# Designing a Minibinder for BolA-like Protein 3

The target is BolA-like protein 3.

Target sequence: MRSIFFRNKQLPWLLQRSQYTTEDKTEGEQRLLQILREKFPGLSAVHVEDVSGGCGSMYDVQIEAEEFRGKRTVMQHRMVNEALKCEIENMHGLRISTSVPDTSS

Starting binder: MEFKKLTLEEVVDLAVEKYAERHGDENEEAVRKFYRRIFKRIAEELGASDKFYVSAEELDGHHVFIIMPKEDDEENQVELVFGPGYFDFLEEQ

The predicted pose of the binder on its target:
């Protein structure tokens, strides 16, 4: 019998956050972080990583924000895509992962 | 949207095909190597089996791949957006 693991919709790689501070981020990573903070005031967690070796061609974006609550996951991703639309024009690709913050109770 | 159950290599093939539709088949080997690396990383991070549920669409001139490790697993759904940018770092590989 196969066990099915139910993962919380938390972003587990954010818990490993060796680079979640802006002080060590590339200029591209910092710009994406700034845009996400501006576009999502309900943001509770965010991780942006240049996964193209520093070239700015490919980014991994992981974001947890209250604005996603009540929306299907594809709509959550579309909100992030729209927020970064101008930046995507200058990169090859973007990975988007989203989650809704846990309730306080 | 429609999700297809694909292996890693099938997802890579689809991505290369979509890239070629826009940019031609120049550098296909490098493009394939790039996509294989990206999708393999996603499979590992999601704890996916040997197959994924994948939807490929076009949005505002970008290729969008929506991936789930299991059927209807929206909590682990990720989106990959590939824009028109050139693969500069592929030439170094």
């Amino acid at each position: 019998m196969r066990s099915i693991f139910f993962r919380n919709k938390q972003l587990p790689w954010l818990l490993q956050r060796s680079q979640y501070t802006t002080e060590d981020k590339t200029e591209g990573e910092q710009r994406l972080l700034q845009i996400l903070r501006e576009k999502f005031p309900g943001l509770s967690a965010v991780h942006v990583e240049d996964v193209s070796g520093g070239c700015g061609s490919m980014y991994d974006v992981q974001i947890e924000a209250e604005e996603f609550r009540g929306k299907r996951t594809v709509m959550q991703h579309r909100m992030v895509n729209e927020a970064l639309k101008c930046e995507i024009e200058n990169m090859h690709g973007l990975r988007i992962s989203t989650s809704v913050p846990d309730t306080s109770s | 949207m429609e999700f297809k159950k694909l292996t890693l290599e099938e997802v890579v093939d689809l991505a290369v095909e979509k890239y070629a539709e826009r940019h031609g088949d120049e550098n296909e080997e490098a493009v394939r190597k790039f996509y294989r690396r990206i999708f393999k990383r996603i499979a590992e991070e999601l704890g996916a089996s040997d197959k994924f549920y994948v939807s490929a669409e076009e949005l505002d001139g970008h290729h969008v791949f929506i991936i789930m490790p299991k059927e209807d697993d929206e909590e682990n759904q990720v989106e990959l957006v590939f824009g028109p940018g050139y693969f500069d770092f592929l030439e170094e590989q």

Every structure and binding outcome here is predicted from modeled complexes, not measured.

## Step 1: L59→V

Problem: Is the binder substitution L59→V a gain or a loss for binding?

Solution: Seemingly neither; the prediction is a wash. Strand residue L59 rests against target R78, which the shorter valine hardly reaches, suggesting that this contact contributes little. The starting binder remains the parent.

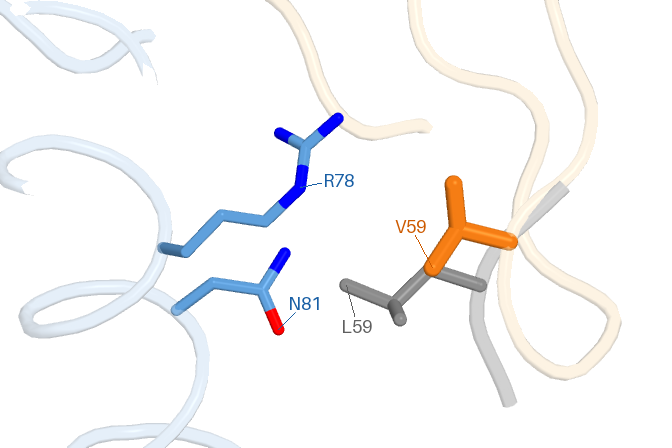
L59→V near target R78 and N81, with the old side chain gray, the new one orange and target residues blue. Throughout, dashed lines are the polar contacts of just the one model drawn; the text follows the consensus of the predictions, so the two can differ.

## Step 2: E45→F, L59→E, F89→Y

Problem: What do E45→F, L59→E and F89→Y do to affinity?

Solution: They sharply reduce predicted affinity. In the parent, helical E45 forms a salt bridge with target R95, while L59 and loop residue F89 touch target R78 and S57. The variant cannot be placed reliably on the target. Phenylalanine cannot make that salt bridge, a plausible cause, but any of the substitutions could be responsible. The parent stays.

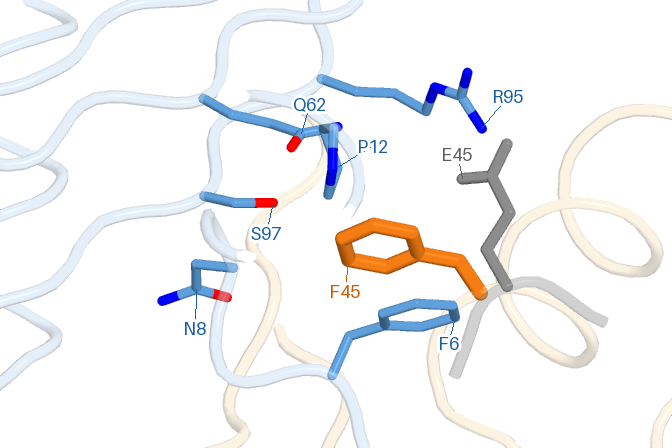
E45→F, with target residues including Q62, R95 and S97.

## Step 3: H62→N, Y86→S

Problem: Do H62→N and Y86→S make this a weaker binder?

Solution: Not weaker; it is predicted to be stronger. Strand residue H62 lies against target I88, whereas asparagine only grazes I88 and N81. In a loop, Y86 brushes target S57 and its replacement brushes target H92. Binder V78 gains packing against target R95. Smaller side chains may let the binder settle better, though neither substitution can be credited alone. This variant becomes the parent.

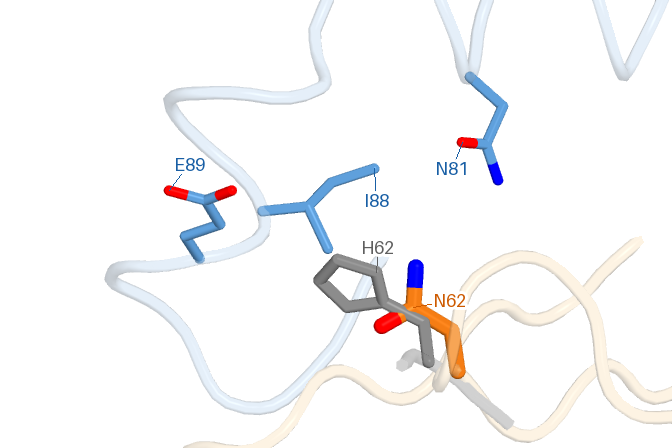
H62→N beside target N81, I88 and E89.

## Step 4: E79→S, L80→M, F89→Q

Problem: Evaluate the effect of E79→S, L80→M and F89→Q on affinity.

Solution: Predicted affinity increases. Positions 79 and 80 lie on the binder's fourth strand, which pairs with a target strand. Serine keeps glutamate's hydrogen bonds to target H77 and the I96 backbone, and adds one involving backbone at H77. Flexible methionine retains leucine's contact with target R95 and also reaches M58. F89 has no lasting contact in this parent, and Q89 merely skims target C55. A closer fit along the strand may explain the gain, but the effects are not separated. All three carry forward.

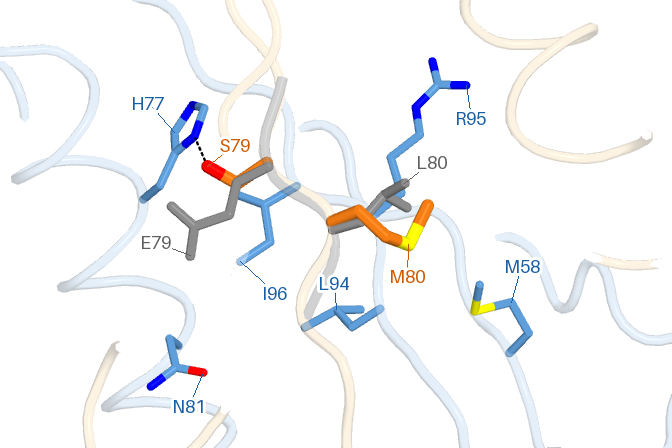
E79→S and L80→M among target M58, H77, R95 and I96.

## Step 5: E74→K, L90→F

Problem: Are E74→K and L90→F bad news for binding?

Solution: Yes, predicted binding suffers. Both sit in loops. Lysine trades E74's salt bridge with target R72 for a backbone hydrogen bond to target T73. F90 keeps leucine's contact with target S57 and adds H92, while binder Y35 loses its hold on that histidine. Reversing a charge near arginine is a likely cost, though the bulkier ring may share the blame. The parent is retained.

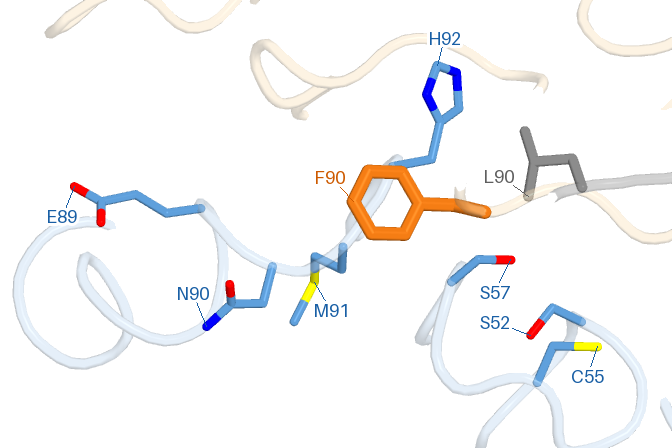
L90→F near target C55, S57 and H92.

## Step 6: R41→Q, Q77→R

Problem: How do R41→Q and Q77→R look for binding?

Solution: Poor; modeled binding deteriorates. Helical R41 pairs with target E49 but also sits near the like-charged R95, and glutamine engages neither. Loop position 77 touches target T73 before and after. Binder Y19 and Y35 both let go of target H92. This pair alone cannot show which substitution hurts, and both are dropped.

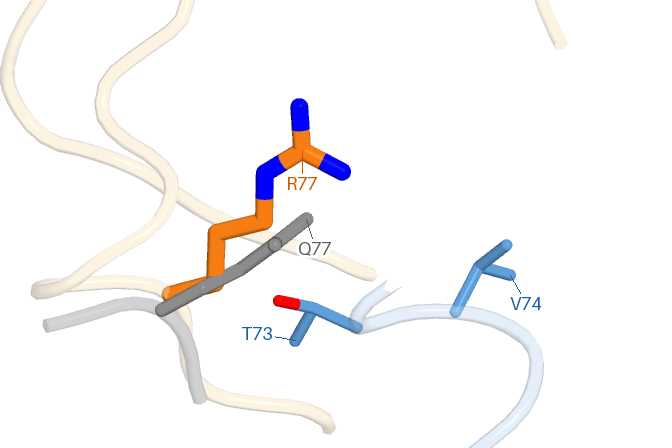
Q77→R beside target T73 and V74.

## Step 7: R41→Y

Problem: Is R41→Y a gain or a loss for binding?

Solution: Apparently neither, as modeled. Tyrosine gives up both the attraction to target E49 and the repulsion from R95. The binder shifts, again losing the Y19 and Y35 contacts with target H92, while binder E57 gains a salt bridge to target R78. R41 therefore seems dispensable, which casts suspicion on Q77→R in step 6 without proving it responsible. The parent stays.

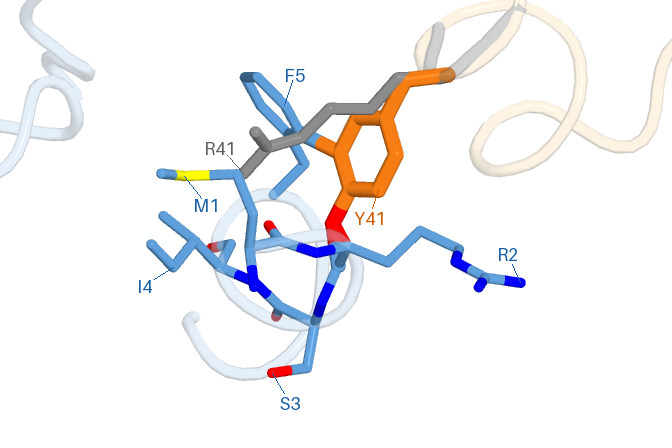
R41→Y, with the old binder laid onto the new pose and target residues M1 to F5 drawn.

## Step 8: Y35→D

Problem: What does Y35→D do to affinity?

Solution: It leaves predicted affinity about where it is. Helical Y35 both hydrogen-bonds to target H92 and leans against it. Aspartate preserves the hydrogen bond, and binder F82 picks up packing against the histidine, so the tyrosine ring appears replaceable. The parent is unchanged.

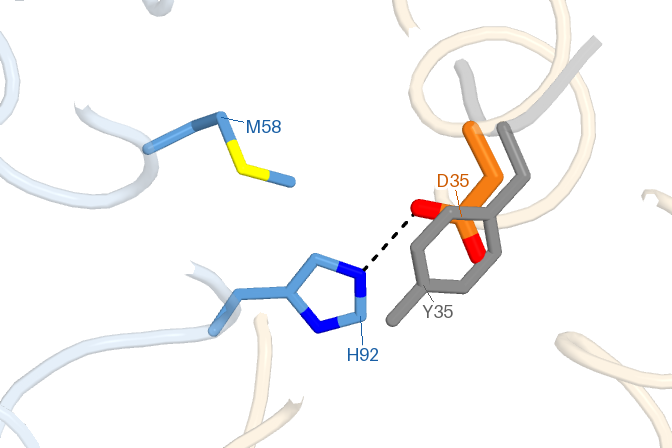
Y35→D near target M58 and H92.

## Step 9: D25→I

Problem: Does D25→I make this a weaker binder?

Solution: No, a stronger one, by prediction. Neither residue at this loop position makes lasting contact with the target. The binder repositions, gaining the salt bridge from E57 to target R78 and releasing Y19 and Y35 from target H92. Those same changes bring no benefit in step 7, so the contacts do not explain this gain. I25 enters the parent.

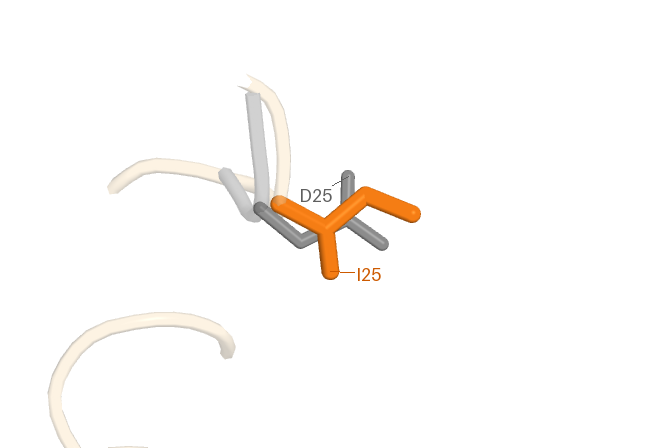
D25→I, with the old binder laid onto the new pose and no target residue near enough to draw.

## Step 10: S79→D

Problem: Evaluate the effect of S79→D on affinity.

Solution: Computed affinity decreases. Aspartate keeps serine's contacts with target H77 and the I96 backbone, but binder E57 loses its bridge to target R78. A charged group may be costly to bury at this strand junction, which would also fit the gain when glutamate is removed in step 4. Serine stays.

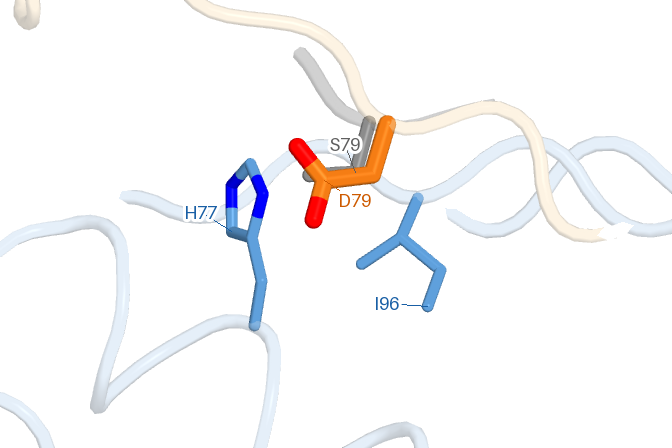
S79→D beside target H77 and I96.

## Step 11: M80→Q, F87→A

Problem: Are M80→Q and F87→A bad news for binding?

Solution: No, the prediction is neutral. Glutamine keeps methionine's packing on target R95 and exchanges packing on L94 for a hydrogen bond to its backbone. Alanine removes loop residue F87's contact with target H92. Either both substitutions are tolerated or they offset each other. Neither is kept.

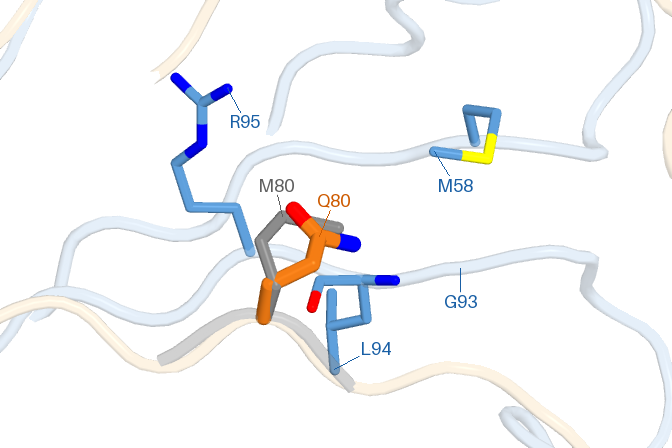
M80→Q among target M58, G93, L94 and R95.

## Step 12: E45→D

Problem: How does E45→D look for binding?

Solution: Promising: predicted binding improves. Aspartate retains the salt bridge from the binder's second helix to target R95 and now packs against that arginine too. Binder M80 also gains contact with target G93. With the same charge on a shorter side chain, the pair probably fits more snugly. D45 joins the parent.

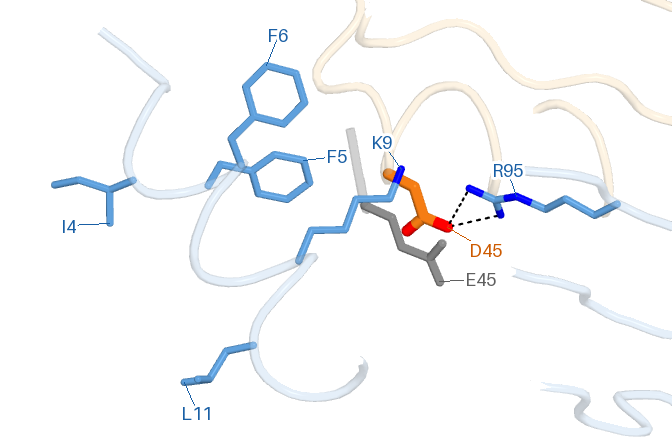
E45→D with target R95 and nearby residues including F6, K9 and L11.

## Step 13: I66→L

Problem: Is I66→L a gain or a loss for binding?

Solution: The prediction suggests a wash. From the binder's third strand, either residue rests on target V74. This hydrophobic contact seems indifferent to where the side chain branches. The parent keeps isoleucine.

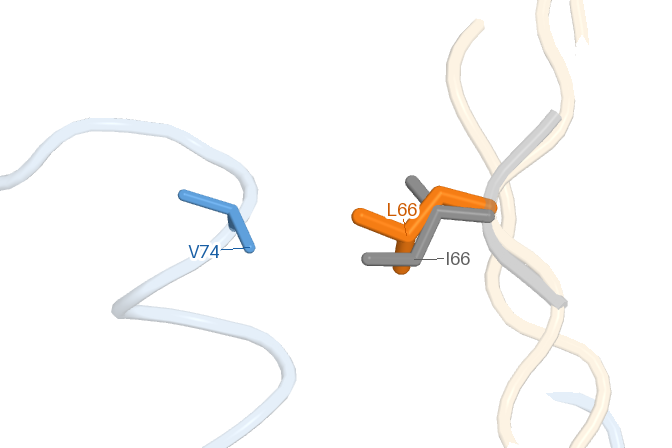
I66→L against target V74.

## Step 14: L59→V

Problem: What does L59→V do to affinity in the current parent?

Solution: It leaves predicted affinity essentially alone. L59 now only grazes target N81. Valine loses even that, while binder V81 gains contact with the same asparagine. As in step 1, leucine's extra reach seems unimportant. The parent stays.

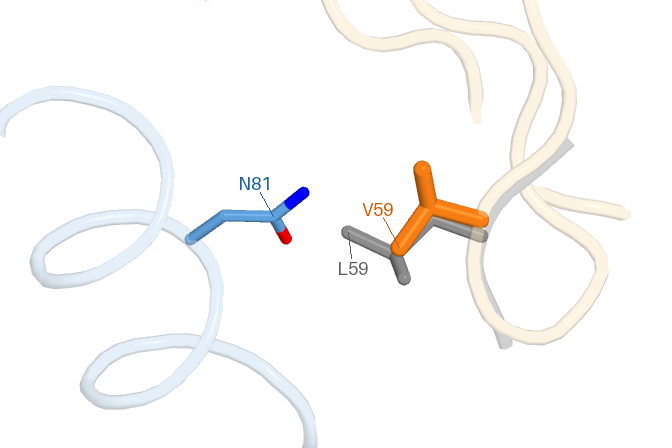
L59→V near target N81.

## Step 15: E92→N

Problem: Does E92→N make this a weaker binder?

Solution: Not weaker, just about equivalent in the prediction. This loop position near the binder's C-terminus has no persistent target contact with either side chain, so its charge probably matters little. The substitution is not kept.

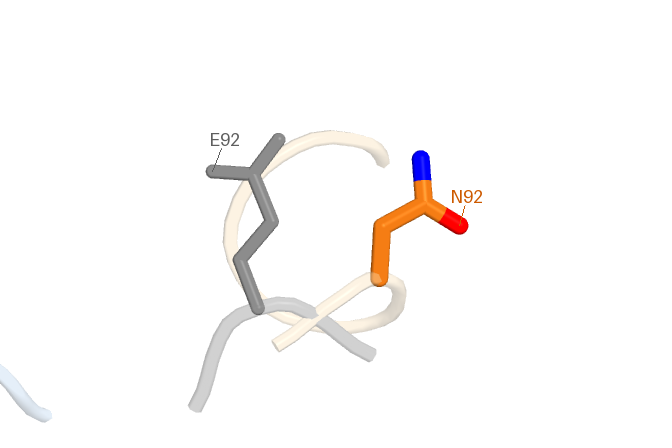
E92→N, with no target residue close enough to show.

## Step 16: V81→T

Problem: Evaluate the effect of V81→T on affinity.

Solution: There is no discernible effect on computed affinity. Threonine, shaped much like valine, preserves the strand's backbone hydrogen bond with target L94 and its packing on target I88. It also touches and hydrogen-bonds to target N81, but that may only repay the cost of taking a hydroxyl out of water. Valine stays.

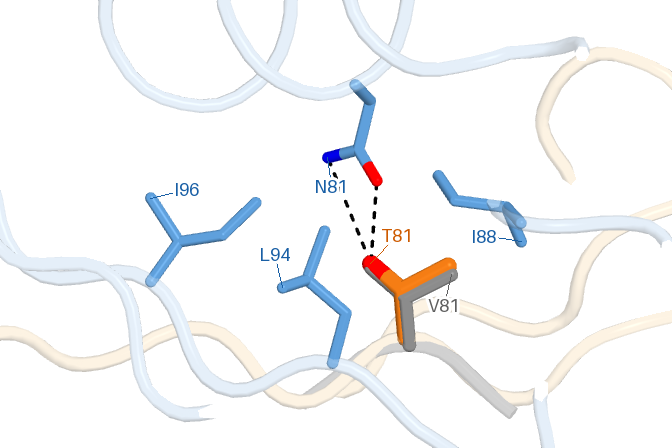
V81→T among target N81, I88, L94 and I96.

## Step 17: V78→F, F82→S

Problem: Are V78→F and F82→S bad news for binding?

Solution: Yes, predicted binding suffers badly. Both lie on the pairing strand. F78 touches target R95 as valine does, and S82 skims target H92, where F82 brushes both H92 and G93. Elsewhere, binder E57 and E74 lose their salt bridges to target R78 and R72, and binder D45 loses its packing on target R95. These scattered losses suggest a disturbed fit, from either substitution or both. The parent is retained.

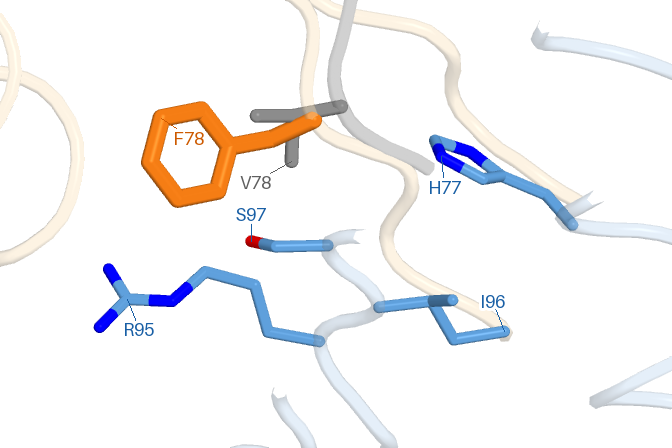
V78→F near target H77, R95, I96 and S97.

## Step 18: F82→I

Problem: How does F82→I look for binding?

Solution: Very poor; predicted binding deteriorates sharply. Isoleucine still grazes target H92 but no longer G93, and binder E57 again loses its bridge to target R78. F82's faint target contacts hardly explain so large a drop. Its ring may instead support the binder's own structure around the pairing strand, which would also fit the result with serine in step 17. Phenylalanine stays.

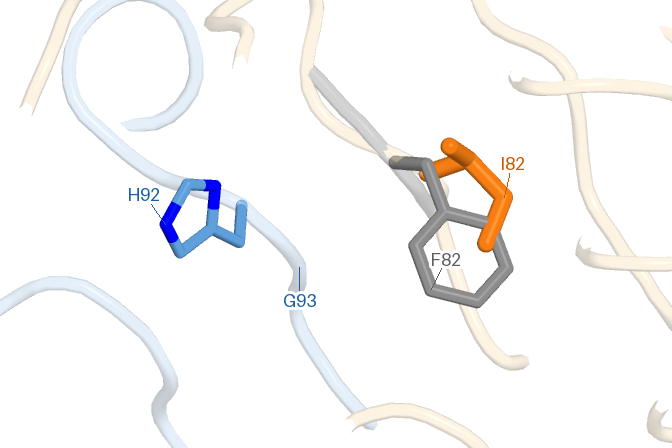
F82→I beside target H92 and G93.

## What the target wants

The best design is the parent from step 12, carrying D25→I, E45→D, H62→N, E79→S, L80→M, Y86→S and F89→Q. It is predicted to bind far better than the starting binder, with a confidently modeled interface.

Final binder: MEFKKLTLEEVVDLAVEKYAERHGIENEEAVRKFYRRIFKRIAEDLGASDKFYVSAEELDGNHVFIIMPKEDDEENQVSMVFGPGSFDQLEEQ

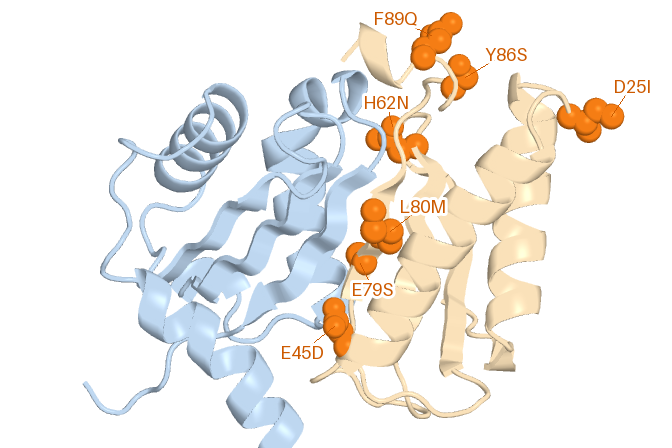
The final complex, with the target pale blue, the binder pale orange and side chains that differ from the start as orange spheres.

The predictions favor a binder that pairs with the target's strand, with backbone hydrogen bonds from binder S79, V81 and G83 to target I96, L94 and H92. Along this stretch they favor small, neutral serine at 79, a flexible side chain such as methionine at 80, valine or threonine at 81, and phenylalanine at 82.

Around that strand, the favored design answers target arginines with acids: D45 for R95, E57 for R78 and E74 for R72. Only the preference for aspartate over glutamate at 45 is shown by a single substitution. Hydrophobic side chains complete the modeled interface, with binder F34 and I38 on target M58, binder M1 and I66 on target V74, and binder F87 and L90 on target H92. Isoleucine at 25 is also favored, for reasons the contacts leave open.

The predictions argue against replacing F82 or putting aspartate at 79. Less certainly, since these come only in combinations, they disfavor phenylalanine at 45, lysine at 74 and arginine at 77.